User: The target is a DUF3224 domain-containing protein from Vanrija.

Target sequence: MPKVTATYKSHGFTNTPLQLTHGQAALAAGQMEQTFSGDMDGYGVSHFTLLPQDTHKSLFEGVQVFDGVLLGRKGTFASTARGVIVDGVVDTNMVIYEGSGTGELAGIRGSGSSRVTFGQTEGIPMSFEVEFQ

Starting minibinder: DPVVRFLDAIDDGELPENADLYMKSPDGDNVARLSRGPFALVNELPPDADRPGVVVIDQDSTDEEIEAAIDAAIEAVR

Co-folded model of the target and the binder:
């Protein structure tokens, strides 16, 4: 499986508290815009829901869209984006939605990961293992 | 770990539930915010960032400097 190695810069990460119910649980809607360099060269947008677990830990689940060039192939694709935040460190796992690829990315499938430490806004690593059907 | 210490201080009641930790980004374009809830990335420190219970650091802050800033924030809310 070809490996994709890229970095990105975050252009802002916003979150908005959503409906609060009874108890300690809260939800937040998050979104982020990114620019990518390396084996991915382009633009990304993600939307996700954050689920605080306790003071130190949150879960999140959402989607990410990429628009640009991946391994020399121009197009778009979408993936899940889910993971955990512990003490400001974000660990993300991504699974490419089969059938989401457009243009030269038609038939893309695979999975990826990323890890961000608190305060990091650029040079953030993201990797995928991909194949084309 | 200073981030763990900050969050523990909220759990222990030494810092209020609305305490914030801000880290200025290396490029100066953004400020990362950590609180009891989800973190955020904002364009600048908000006007209320000098309130009691707020810690402001940057990438060059040592663990000792961050611990001292946490201690000062705890004292300021008393």
């Amino acid at each position: 499986m070809p490996k994709v190695t890229a970095t990105y810069k975050s252009h802002g990460f916003t979150n908005t508290p959503l409906q609060l119910t009874h108890g300690q649980a809260a939800l937040a809607a998050g979104q982020m815009e990114q620019t990518f360099s390396g084996d991915m060269d382009g633009y990304g947008v993600s939307h996700f829901t954050l689920l605080p677990q306790d003071t130190h830990k949150s879960l999140f689940e959402g989607v990410q869209v990429f628009d640009g060039v991946l391994l020399g192939r121009k197009g778009t694709f979408a993936s899940t984006a889910r993971g955990v935040i512990v003490d400001g460190v974000v660990d993300t796992n991504m699974v490419i939605y089969e059938g989401s690829g457009t243009g030269e990315l038609a038939g893309i499938r695979g999975s990826g990961s990323s890890r961000v430490t608190f305060g990091q806004t650029e040079g953030i690593p993201m990797s995928f293992e991909v194949e084309f059907q | 770990d200073p981030v763990v210490r900050f969050l523990d201080a909220i759990d222990d009641g030494e810092l209020p539930e609305n305490a914030d930790l801000y880290m200025k980004s290396p490029d100066g374009d953004n400020v990362a915010r950590l609180s009891r809830g989800p973190f955020a990335l904002v364009n600048e420190l908000p006007p209320d960032a000098d309130r009691p219970g707020v810690v402001v650091i940057d990438q060059d802050s040592t663990d000792e400097e961050i611990e001292a800033a946490i201690d000062a924030a705890i004292e300021a809310v008393r």

All structures and binding outcomes here are computed, not measured.

What do A32S and F39L do in the first trial?

Reply: Predicted affinity is higher, and both mutations carry forward. On binder strand 2, Ser32 lies against target Phe118 as alanine did. On strand 3, the smaller Leu39 keeps target Phe13, Ile85 and a backbone hydrogen bond to Asn15, but loses Val90. Neither mutation can be credited alone.

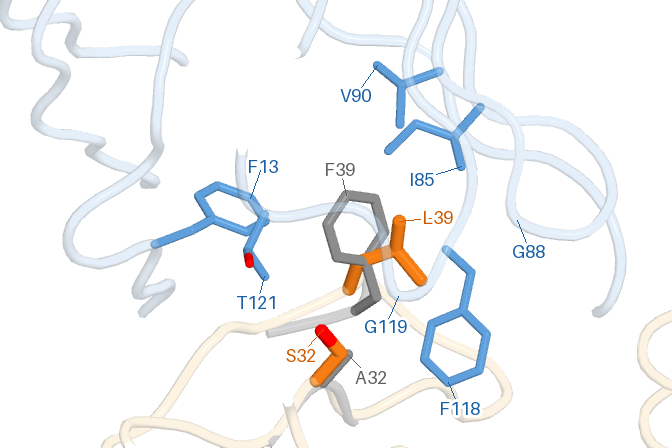
F39L and A32S, with old side chains gray, new ones orange and target residues, including Phe13, Ile85 and Phe118, blue. Dashes in these pictures mark polar contacts in a single prediction; the description keeps to bonds found in a majority of the models.

User: What about V3A with L7T?

Reply: The pair comes out far behind in the prediction, with no reliable pose. On helix 1, Val3 touched target Asp87, and Leu7 met target Thr55 and His56. Shorter side chains may not reach those loops.

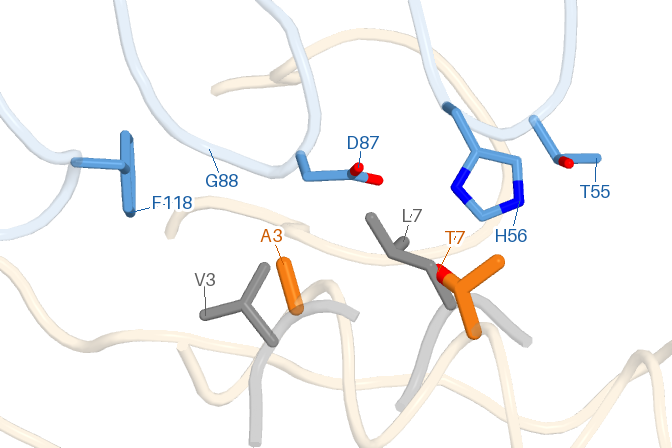
V3A and L7T near target Thr55, His56 and Asp87.

User: And V4H with L7M?

Reply: The calculation strongly disfavors them and cannot place the binder with confidence. Val4 rested against target Asp87; a bulky imidazole there, or flexible methionine replacing Leu7, may spoil the helix's fit.

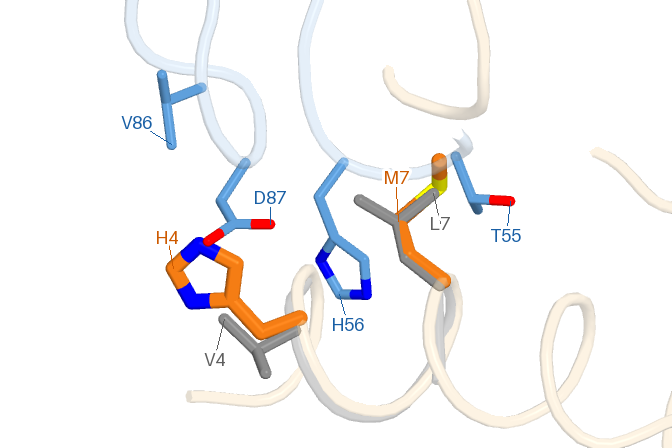
V4H and L7M laid onto the earlier pose, beside target Thr55, His56 and Asp87.

User: How does P38G fare?

Reply: It brings a predicted gain and joins the best design so far. Pro38, on strand 3, touched target Asn15 and Leu50. Glycine makes no lasting contact, but neighboring Leu39 now reaches target Phe118. Removing the rigid ring perhaps lets the strand settle better.

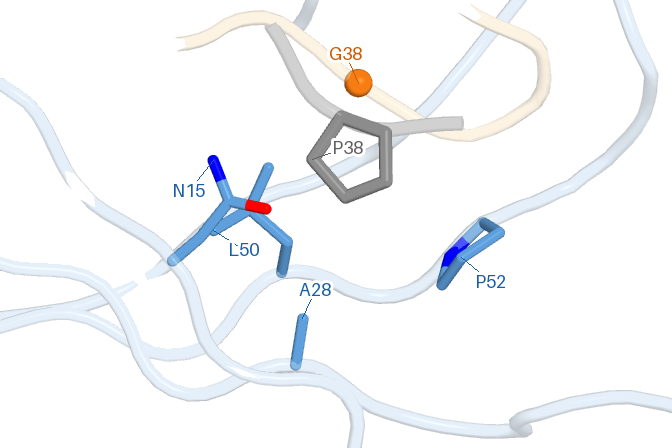
P38G near target Asn15, Leu50 and Pro52.

User: What does V4L do?

Reply: Predicted affinity is much lower, and no dependable pose emerges. Leucine adds just one carbon to the valine that met target Asp87, suggesting that size or branching matters here.

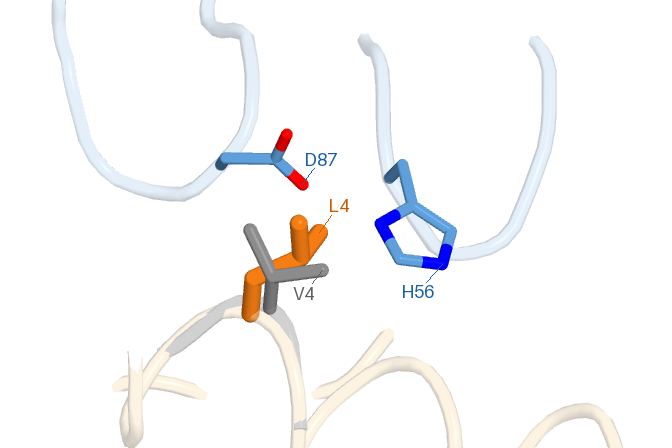
V4L on the earlier pose, beside target His56 and Asp87.

User: What happens with L34E and L41R?

Reply: They are computed to be unfavorable. Glu34, on strand 2, still meets target Phe118, but a carboxylate probably suits that ring less than leucine does. Arg41, on strand 3, bonds to the backbone of target Gln120, while giving up leucine's contacts with Ser10 and Gly12 and its backbone pairing with Phe13.

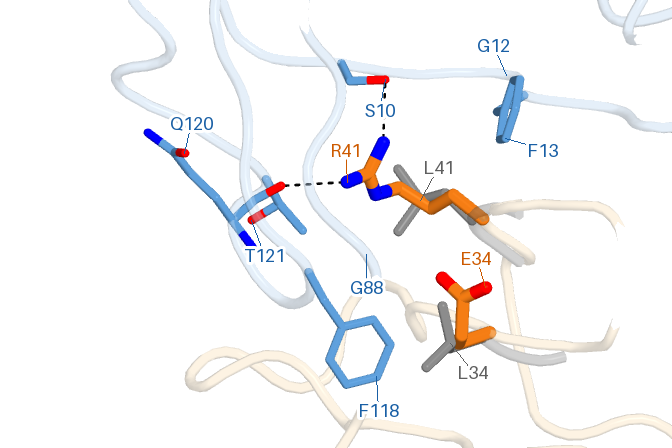
L34E and L41R with target Phe13, Phe118 and Gln120.

User: And V4Q with R33Y?

Reply: This trial is a predicted loss. Gln4 only grazes target Asp87, where valine sat snugly. Tyr33, on strand 2, reaches target Phe13, whereas arginine just brushed Phe118. Binder Leu39 also loses target Asn15 and Ile85, so the new aromatic contact may not repay what is lost.

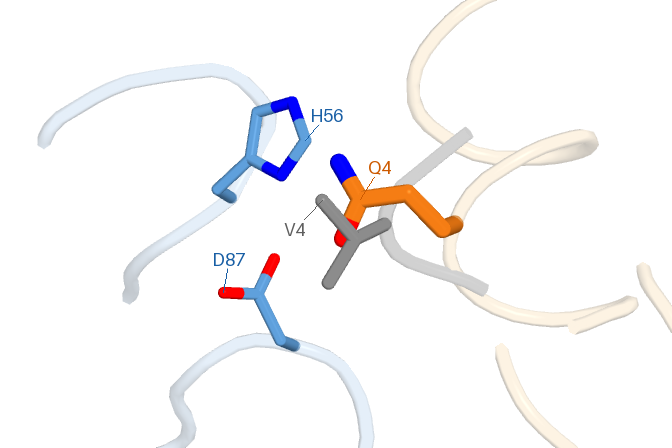
V4Q beside target His56 and Asp87.

User: What about L41T?

Reply: Predicted affinity is about unchanged, so Leu41 stays. Threonine keeps the backbone pairing with target Phe13 and contact with Thr121, but drops Ser10 and Gly12. Elsewhere, binder Ser32 gains a hydrogen bond to the backbone of target Gly119, possibly compensating.

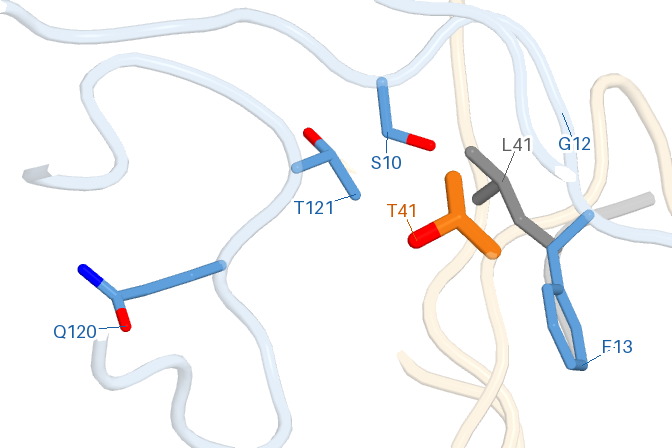
L41T near target Ser10, Phe13 and Thr121.

User: How do L34I and L39I do?

Reply: They come out far behind in the prediction, leaving the pose uncertain. Both leucines touched target Phe118, and Leu39 also met target Phe13 and Ile85. Isoleucine is similarly hydrophobic but branches nearer the backbone, so shape is the likely problem at one or both sites.

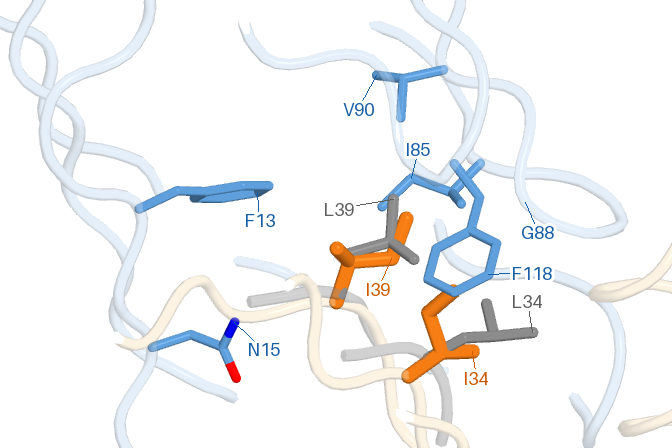
L34I and L39I on the earlier pose, with target Phe13, Ile85 and Phe118.

User: What about L21F with A40E?

Reply: The predicted loss is large. Phe21, on strand 1, contacts target Phe118 as leucine did. Glu40, on strand 3, lies against target Phe13 and Asn15, which alanine hardly reached, and the binder's backbone hydrogen bonds to both disappear. Added bulk or charge could be responsible.

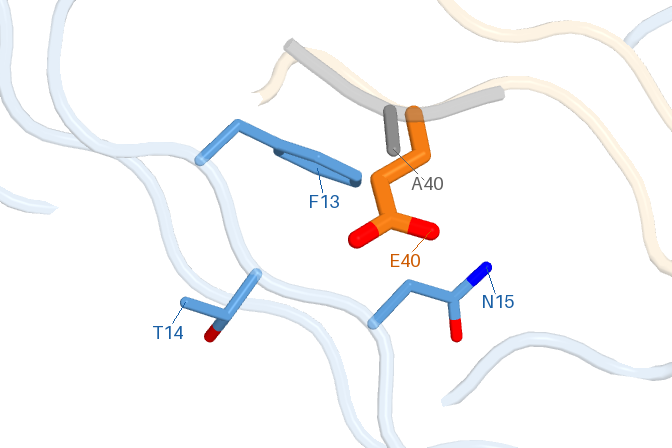
A40E beside target Phe13, Thr14 and Asn15.

User: And V42L with D58P?

Reply: The calculation favors this pair, making it the best design so far. Neither original residue had a stable target contact. Leu42, on strand 3, now skims target Phe13, while Pro58, on strand 4, still has none. Binder Ser32 bonds to the backbone of target Gly119 and binder Asn30 meets target Thr121, yet the backbone bonds to target Phe13 and Asn15 go. The contacts do not clearly explain the gain.

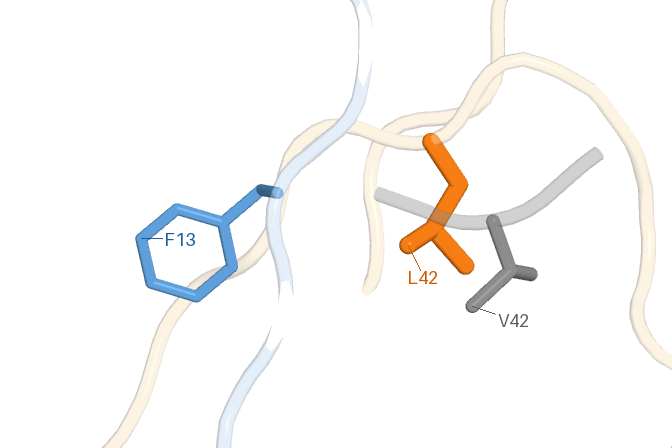
V42L beside target Phe13.

User: What do L7K and S32V do?

Reply: They are computed to be strongly unfavorable, with no trustworthy pose. Lysine puts a charge where Leu7 met target Thr55 and His56, and valine lacks the hydroxyl for bonding to target Gly119. Either could hurt.

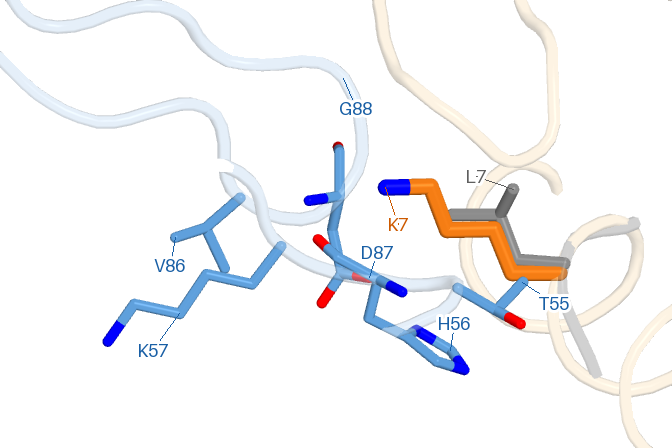
L7K on the earlier pose, near target Thr55, His56 and Lys57.

User: How about L21M with G37L?

Reply: Predicted affinity is far lower, and the binder's placement is unresolved. Leu21 touched target Phe118, while the backbone of loop residue Gly37 bonded to target Thr55 and Ser58. That close approach may need glycine, though methionine could also contribute to the loss.

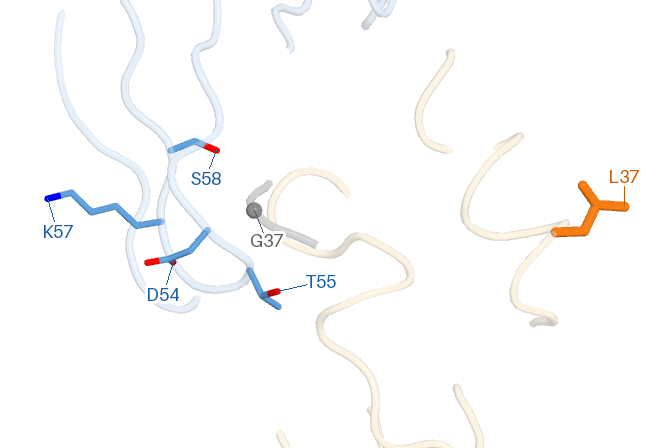
G37L on the earlier pose, near target Thr55 and Ser58.

User: And D11R?

Reply: It is heavily disfavored by the calculation, which finds no convincing pose. Asp11, on helix 1, touched and hydrogen-bonded to target Thr55. Long, positive arginine probably cannot replace that short acceptor.

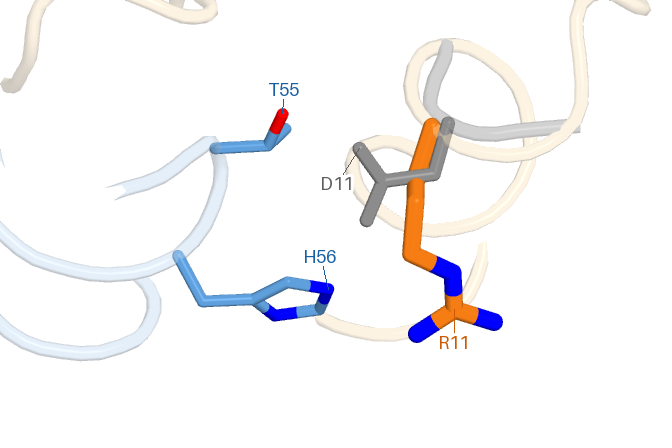
D11R on the earlier pose, beside target Thr55 and His56.

User: What happens with M23I and S32A?

Reply: They bring a large predicted loss, and the pose shifts. Ile23, on strand 1, and Ala32 both keep target Phe118 but lose Gly119, including serine's hydrogen bond. This suggests a poorer hold on that target loop, without isolating either mutation.

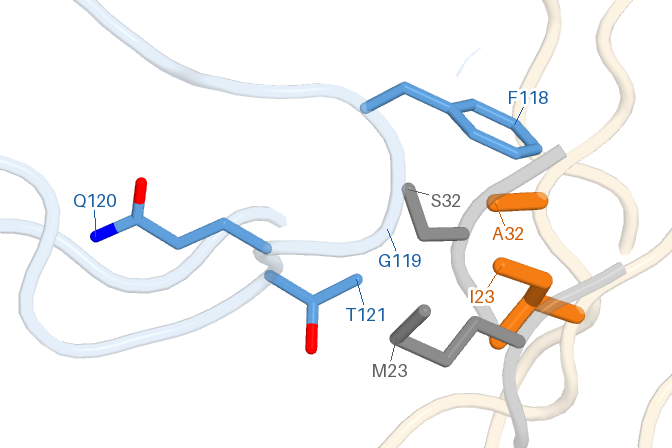
M23I and S32A with target Phe118, Gly119 and Thr121.

User: What about V3R?

Reply: It falls far behind in the prediction, without a settled pose. Val3 sat against target Asp87 and Phe118. Arginine could in principle pair with the aspartate, but may be too large for this spot.

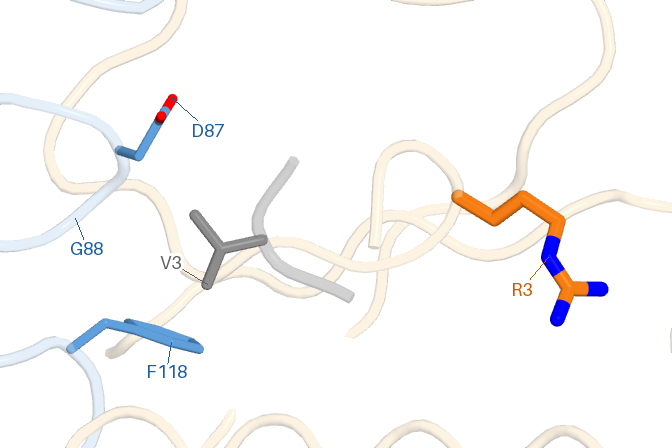
V3R on the earlier pose, near target Asp87 and Phe118.

User: And L34G with G38Y?

Reply: Predicted affinity is much lower. Gly34 gives up leucine's contact with target Phe118. Tyr38 reaches target Phe13, whereas glycine only brushed Ile85. The new ring may fail to make up for the missing leucine, or may itself interfere.

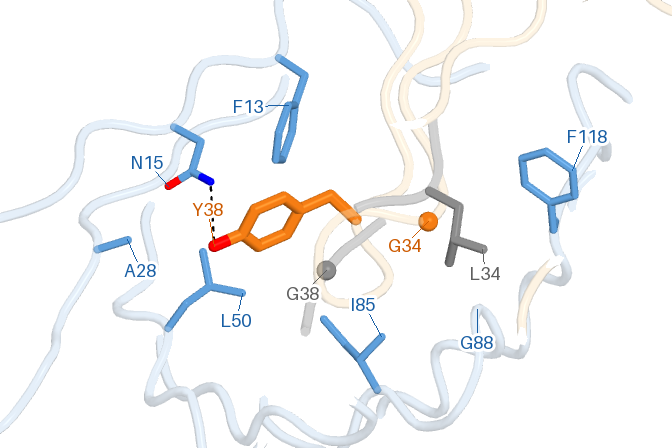
L34G and G38Y with target Phe13, Ile85 and Phe118.

User: How does L7I fare?

Reply: It is computed to be very unfavorable, and the pose becomes unreliable. Only the branching changes, so the fit against target Thr55 and His56 seems to depend on leucine's shape.

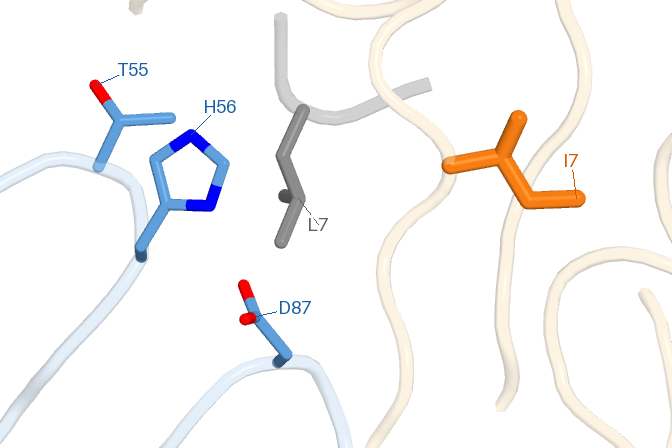
L7I on the earlier pose, beside target Thr55 and His56.

User: What does L34S do?

Reply: The result is a large predicted loss, with no well-defined pose. Small, polar serine presumably cannot cover target Phe118 as Leu34 did.

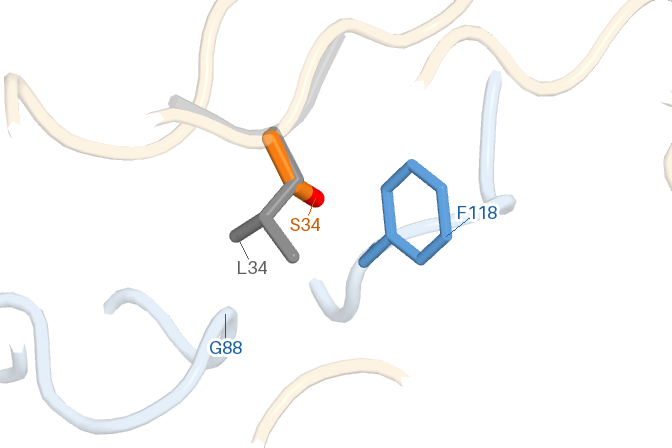
L34S on the earlier pose, near target Gly88 and Phe118.

User: Which design is best overall?

Reply: The one carrying A32S, P38G, F39L, V42L and D58P. It comes out far ahead of the start in the prediction, with a confidently modelled interface.

Final sequence: DPVVRFLDAIDDGELPENADLYMKSPDGDNVSRLSRGGLALLNELPPDADRPGVVVIPQDSTDEEIEAAIDAAIEAVR

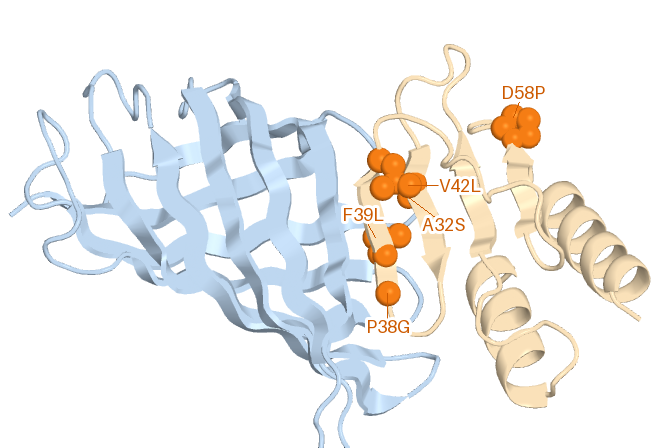
The final complex, with the target pale blue, the binder pale orange and side chains that differ from the start as orange spheres.

User: What does this target want from a binder?

Reply: The predictions favor nonpolar side chains around target Phe118, supplied by binder Val3, Leu21, Met23, Leu34 and Leu39. They also favor a closely fitted helix, with binder Val3 and Val4 against target Asp87, binder Leu7 against target Thr55 and His56, and a short acceptor, binder Asp11, bonding to that threonine.

Small binder residues complete the fit: Gly38 is favored over proline, Ser32 bonds to target Gly119, and Gly37 to target Thr55 and Ser58, although the serine and Gly37 are tested only in paired mutations. Binder position 41 tolerates threonine.

The calculations argue against arginine at binder positions 3 and 11, small or polar residues at 34, and larger ones at 4. Even conservative swaps such as V4L and L7I are strongly disfavored, so side-chain shape appears to matter alongside hydrophobicity.